# Reading a minibinder's interface with a pentapeptide repeat protein

The starting design is an 80-residue minibinder whose two helices, joined by a loop, lie against the C-terminal region of a pentapeptide repeat-containing protein from Candidatus Uhrbacteria.

Target: MAGGSVHLRSFSDCRFVRCIFSGCDLTGSTFSDCTFEQCDLSGVKLVDCGLRQVRFVRSKLLGVDFTRCTINFFALSFDDCLVESCNFSGLPMKGTKFLDSIVRECVFGRTNLSKSSFERTDLSDSVFHDANLSEADFSRAKNYAICPTTNKVAKAKFSLPEAVSLLRGLDIELE

Starting binder: GKRDRDEYYRAQLRDYKRMRRETREARPYLKRLLARIERSGKYSKRAVDMVKAYIEQGAEQLVDLKREKREARAEYKRAQ

A model of the two together, with the target as the first chain:
Amino acid sequence: MAGGSVHLRSFSDCRFVRCIFSGCDLTGSTFSDCTFEQCDLSGVKLVDCGLRQVRFVRSKLLGVDFTRCTINFFALSFDDCLVESCNFSGLPMKGTKFLDSIVRECVFGRTNLSKSSFERTDLSDSVFHDANLSEADFSRAKNYAICPTTNKVAKAKFSLPEAVSLLRGLDIELE
Amino acid sequence: GKRDRDEYYRAQLRDYKRMRRETREARPYLKRLLARIERSGKYSKRAVDMVKAYIEQGAEQLVDLKREKREARAEYKRAQ
Repeated sequence: MAGGSVHLRSFSDCRFVRCIFSGCDLTGSTFSDCTFEQCDLSGVKLVDCGLRQVRFVRSKLLGVDFTRCTINFFALSFDDCLVESCNFSGLPMKGTKFLDSIVRECVFGRTNLSKSSFERTDLSDSVFHDANLSEADFSRAKNYAICPTTNKVAKAKFSLPEAVSLLRGLDIELE
Repeated sequence: GKRDRDEYYRAQLRDYKRMRRETREARPYLKRLLARIERSGKYSKRAVDMVKAYIEQGAEQLVDLKREKREARAEYKRAQ
């Protein structure tokens, strides 16, 4: 087991470094205060999985469905990660950080992302639908397409000039 | 290593310079846009207010970028 001590189906205070979990079935496992650094978690199965204060650093997550995770104490962060084709719909993700990352082709339907951060993150082809983005920080984020009438964006921070793209959701034709 | 840290910091500086330029250029564009949408009279108060808020945001954003550049330099120096 890379990075720490292990109890049966429970990992606490573990640091996983350069581990390949691609395609692994993590059903029923719980990760508390764990870090995944330079790991590949593409295609992992997370049914009934607890992710409780889990940090991903310089890691790759392709095609991961987080919607099947248990929601009690659910908390993640991503730093310098590739997160592509992942589903975060319906999750309690208040304060979640996606920093210096590529978050491409992901779905945030009905996701609570209040006070979250997407600083310096590329959001190409990611979808926000009925999401709570109140007080979220999109400073220096790019390639987002967020409709301010179908998402809650009160007090969210958007950097110029990219912020101008939100005006399209209010039917303003841009030059 | 040191080379990696130097390159990361140089990339941050390039980003700050680009964003400062783009932020300054956005203000005259937004003022022209505001004049057009107010003259047309067909846009909601929310739309007009959002454009007005973006015009005001430009000055705040420049202050934030300067502070963030200063913080990045301090972090870089500590890593030396």

All structures here are modelled, and every effect on binding is a prediction, not a measurement.

Below, residues numbered up to 80 belong to the binder, and higher numbers to the target. The binder's first helix meets L160, P161 and the target's tail, its loop touches I172, and its second helix runs past L170, L167 and A163 toward R140. Each variant is made from the incumbent, the best design so far, and compared with it.

## R46Q

Problem: Should I worry about what R46Q does to binding?

Solution: No, predicted binding stays about the same. R46, on the second helix, rests against L170, whereas glutamine only grazes it. Neither the charge nor the closer contact seems essential here. The starting design stays.

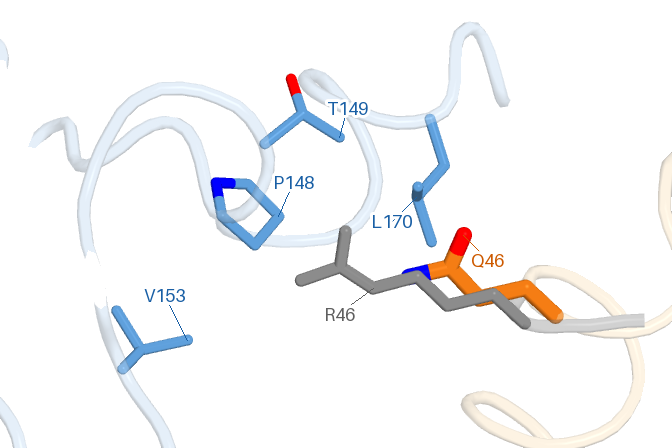
R46Q near the target's P148, T149, V153 and L170, with the old side chain gray, the new one orange and target residues blue. The close-ups each come from a single predicted structure, whose polar contacts are dashed; some don't hold up in repeat predictions, and the text doesn't count them.

## Y43F

Problem: Would Y43F help or hurt the interaction?

Solution: Hurt, the prediction says. The loop's Y43 leans on I172, and the variant cannot be placed reliably. Phenylalanine keeps the ring, so the missing hydroxyl may matter, although the contacts don't show why.

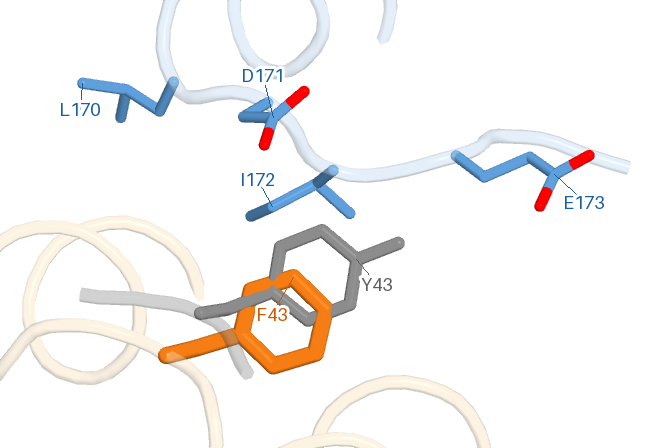
Y43F beside the target's L170, D171, I172 and E173.

## R46N+Y54H

Problem: Can R46N+Y54H be regarded as beneficial?

Solution: No, it is predicted to be highly detrimental. On the second helix, R46 touches L170, while Y54 covers L160, A163 and L167 and hydrogen-bonds to A163's backbone. The variant's pose is uncertain. Polar histidine may suit that greasy patch poorly, but asparagine could share the blame.

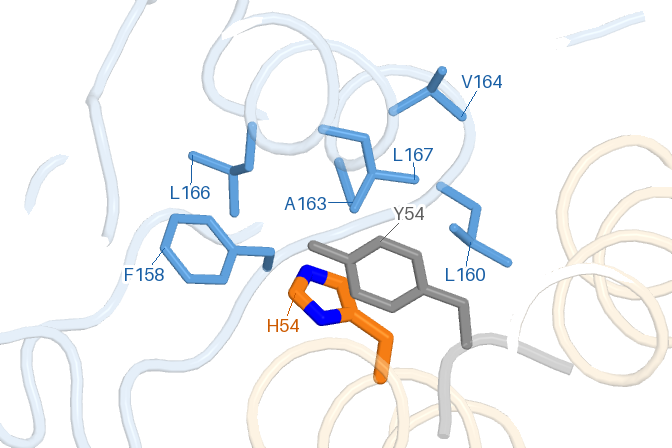
Y54H among the target's F158, L160, A163, V164, L166 and L167.

## Q61A

Problem: Where does Q61A stand relative to the incumbent?

Solution: Far behind in predicted binding. Q61, on the second helix, contacts S159 and L160 and hydrogen-bonds to L160's backbone. No trustworthy pose emerges with alanine, which probably lacks the reach and polarity this position needs.

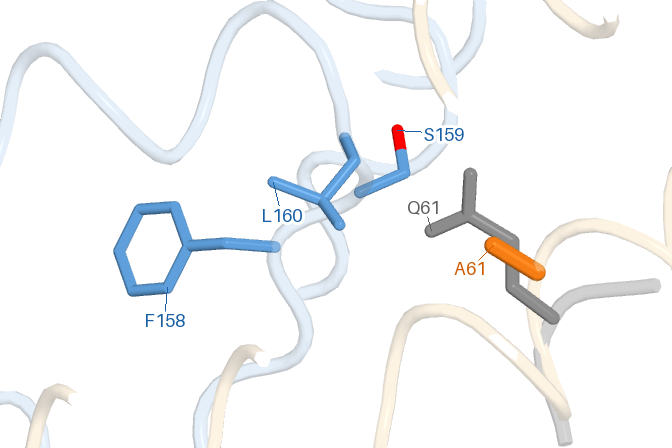
Q61A next to the target's F158, S159 and L160.

## R36L

Problem: Should I worry about what R36L does to binding?

Solution: Yes, binding is predicted to worsen sharply. R36, on the first helix, hydrogen-bonds to the backbone of E173. Leucine's side chain cannot do that, so the acidic tail may lose an anchor, though the variant's placement is too uncertain to tell.

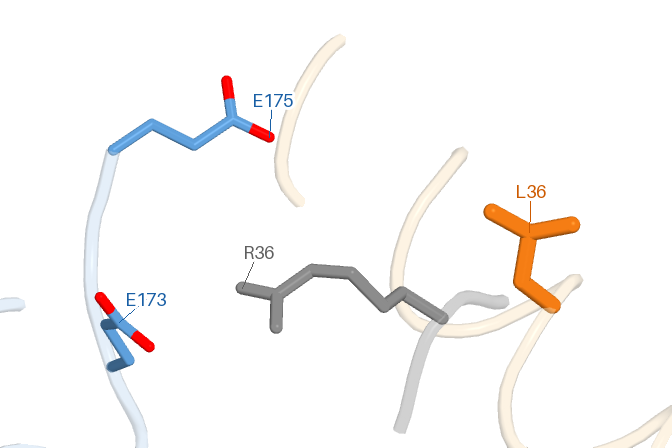
R36L, laid onto the earlier design's pose, with the target's E173 and E175.

## A47G

Problem: Would A47G help or hurt the interaction?

Solution: It is expected to hurt. A47 nestles against L170 and I172, and the glycine variant finds no dependable pose. Removing the methyl group may leave a gap, loosen the second helix, or both.

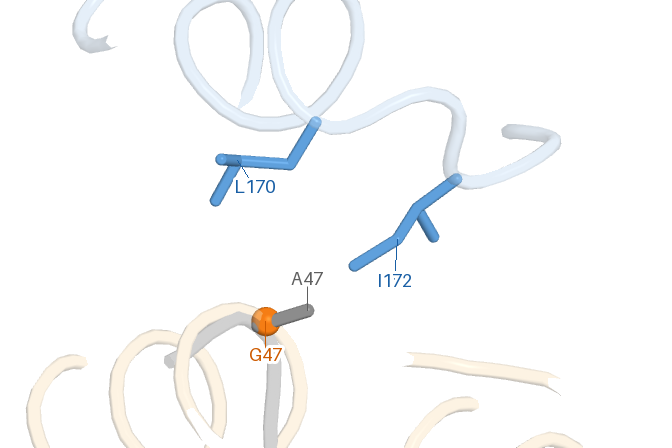
A47G beside the target's L170 and I172.

## Y54L

Problem: Can Y54L be regarded as beneficial?

Solution: Yes, the prediction favors it. Leucine keeps tyrosine's contacts with A163 and L167 but gives up L160 and the hydrogen bond to A163. Meanwhile, T23 and A26 on the first helix meet L160, and Q57 gains a hydrogen bond to A156's backbone. A smaller, still hydrophobic side chain may let both helices settle closer. This variant becomes the incumbent.

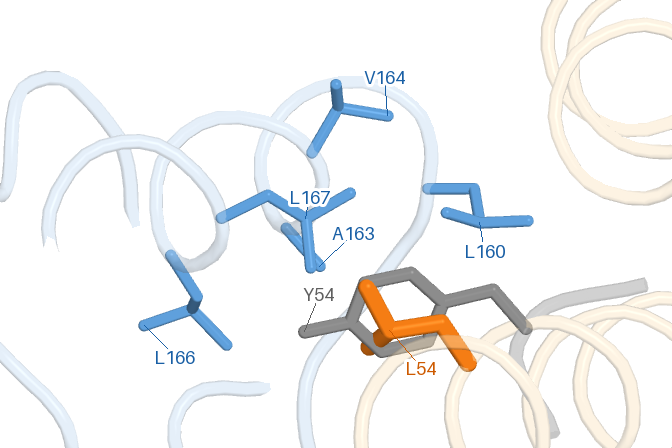
Y54L among the target's L160, A163, V164, L166 and L167.

## L65D

Problem: Where does L65D stand relative to the incumbent?

Solution: Behind, as modelled. L65, on the second helix, only brushes R140. Aspartate forms a salt bridge with it, but Q61 stops nestling against L160. The new pair may not repay that loss, or aspartate's weak preference for helices.

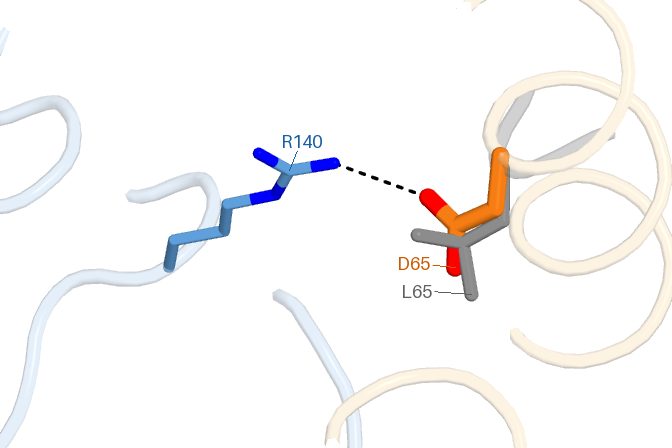
L65D with the target's R140.

## T23I

Problem: Should I worry about what T23I does to binding?

Solution: No, it seems to leave predicted binding alone. Threonine and isoleucine both reach L160 from the first helix, and the greasier side chain finds no new partner. T23 stays.

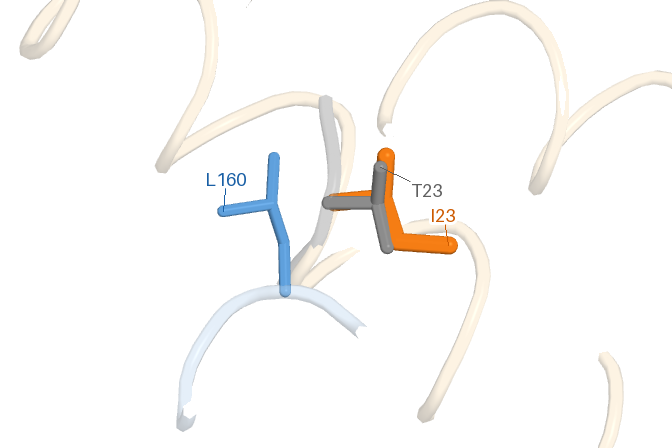
T23I against the target's L160.

## R46Q+Q61E

Problem: Would R46Q+Q61E help or hurt the interaction?

Solution: It is predicted to help. Q46 keeps arginine's contact with L170 and adds a hydrogen bond to P148's backbone. E61 trades glutamine's contacts with S159 and L160 for a salt bridge with R140, staying long and polar where alanine did not. R46Q alone was neutral, but that was before Y54L, so the credit cannot be divided. Both changes carry forward.

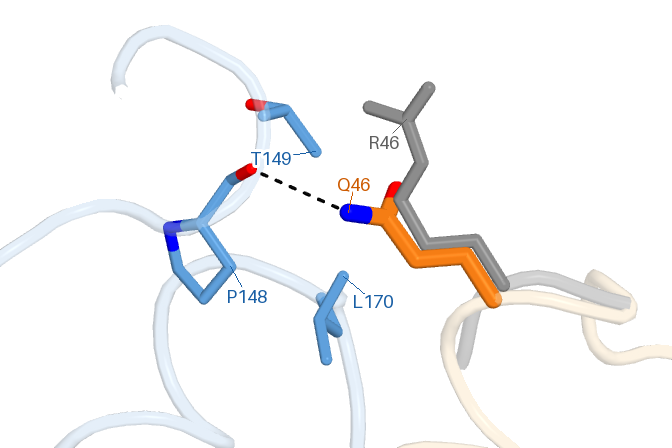
R46Q near the target's P148, T149 and L170.

## P28V

Problem: Can P28V be regarded as beneficial?

Solution: Yes, predicted binding improves. Neither residue makes lasting contact with the target. Elsewhere, A47 loses touch with L170 and D64 loses a salt bridge with K157, so the contacts don't explain the gain. Removing proline, which disrupts helical hydrogen bonding, may steady the first helix. V28 joins the incumbent.

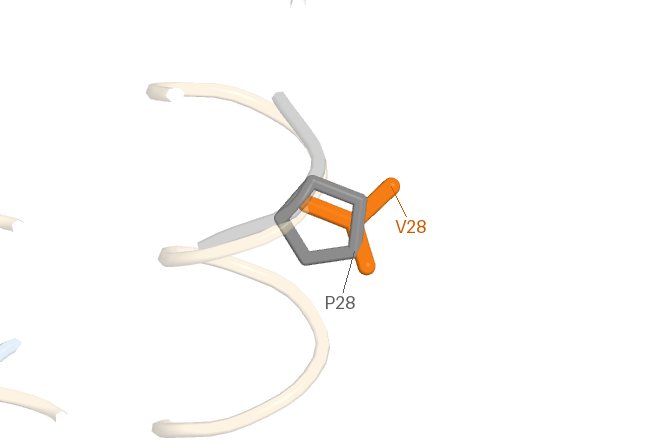
P28V, with no target residue close enough to draw.

## A26V+L30K

Problem: Where does A26V+L30K stand relative to the incumbent?

Solution: Far behind, by prediction. On the first helix, A26 fits against L160 and P161, and L30 also touches L160. The variant has no convincing pose. Valine may crowd the site, or lysine may bring charge into a hydrophobic patch; the pairing leaves this open.

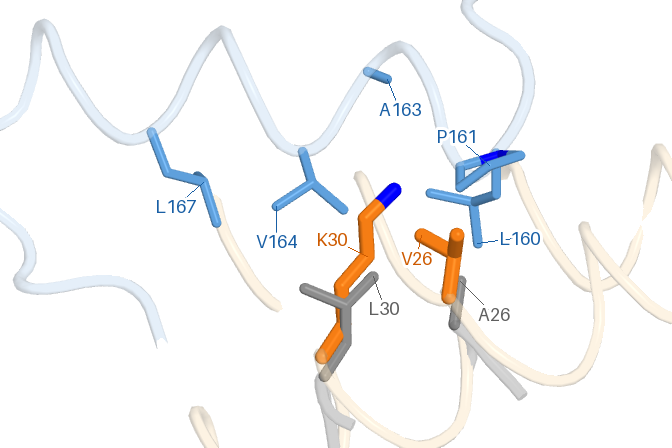
A26V+L30K, laid onto the earlier design's pose, with the target's L160, P161, A163, V164 and L167.

## A53L

Problem: Should I worry about what A53L does to binding?

Solution: No, it should enhance predicted binding. Neither side chain consistently reaches the target from this spot on the second helix, but D64 regains its salt bridge with K157. The effect is presumably indirect, perhaps through better packing within the binder. This variant is the new incumbent.

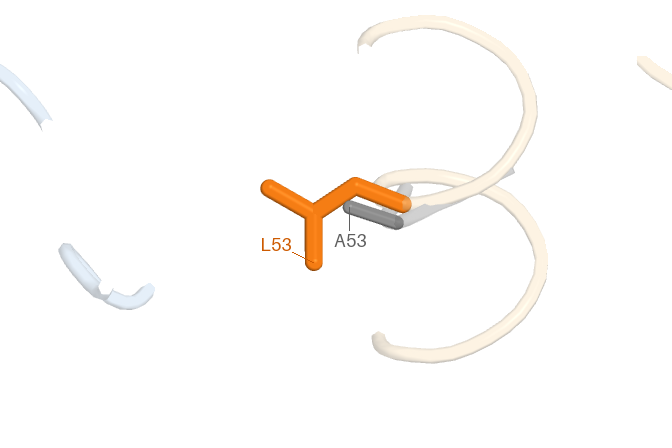
A53L, with no target residue near enough to show.

## L65D in the updated incumbent

Problem: Would L65D help or hurt now that position 61 is glutamate?

Solution: It is predicted to hurt badly. Aspartate again turns leucine's glancing contact with R140 into a salt bridge, and E61 gains contact with S159 and a hydrogen bond to L160's backbone. Those gains don't explain the drop. With E61, D64 and E68 nearby, another acid may crowd the helix with negative charge.

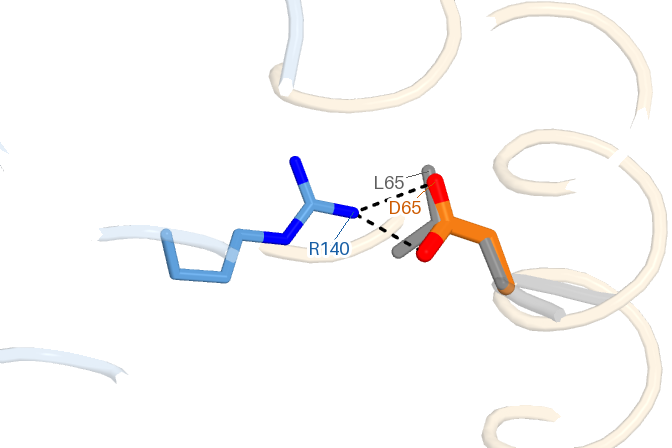
L65D and the target's R140.

## L65H+E68Q

Problem: Can L65H+E68Q be regarded as beneficial?

Solution: No, it is detrimental as modelled. L65 skims R140 and E68 forms a salt bridge with it, but neither replacement holds on to the target. The E61–R140 and D64–K157 salt bridges also disappear, although E61 gains hydrogen bonds to S159 and to L160's backbone. Losing the charge pairs probably costs more, but neither change can be blamed alone.

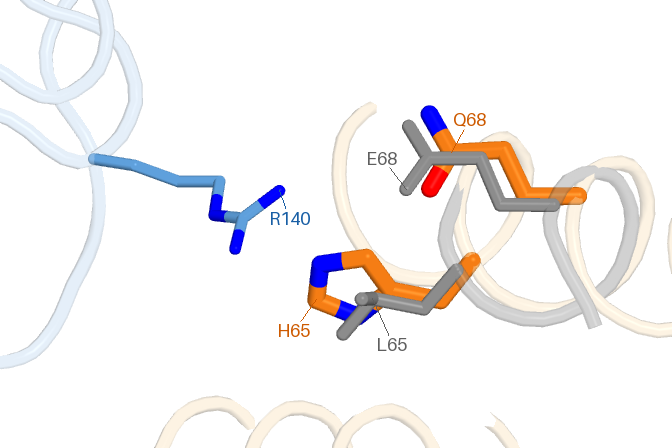
L65H+E68Q with the target's R140.

## The resulting design

The best design overall carries P28V+R46Q+A53L+Y54L+Q61E. It is predicted to bind far better than the start, with a confidently modelled interface.

Final binder: GKRDRDEYYRAQLRDYKRMRRETREARVYLKRLLARIERSGKYSKQAVDMVKLLIEQGAEELVDLKREKREARAEYKRAQ

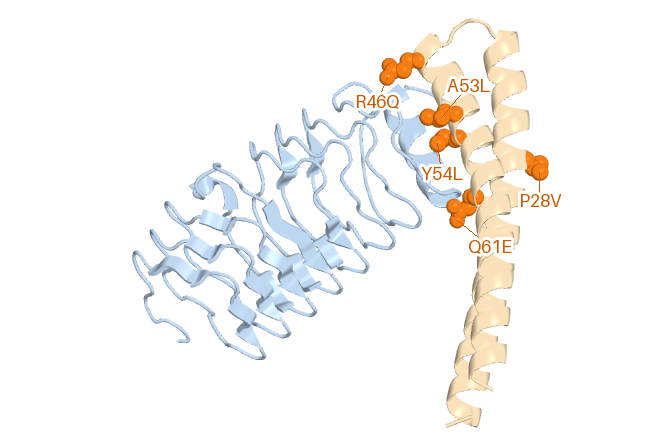
The final complex, with the target pale blue, the binder pale orange and side chains that differ from the start as orange spheres.

## What this target wants

The predictions favor a snug hydrophobic center. The binder's A26 and L30 meet L160, with threonine or isoleucine equally acceptable at 23. M50, V51 and L54 cover L167, with leucine preferred to tyrosine at 54. L33, Y43 and A47 hold I172.

Around that center, they favor long polar side chains: R36 and Q57 for the target's backbone, glutamine at 46 together with glutamate at 61, and the acids E61, D64 and E68 facing R140 and K157. Away from the interface, they prefer valine to proline at 28 and leucine to alanine at 53.

They argue against phenylalanine at 43, glycine at 47, leucine at 36, alanine at 61, and the pairs R46N+Y54H, A26V+L30K and L65H+E68Q. They also disfavor aspartate at 65, even though it forms a salt bridge.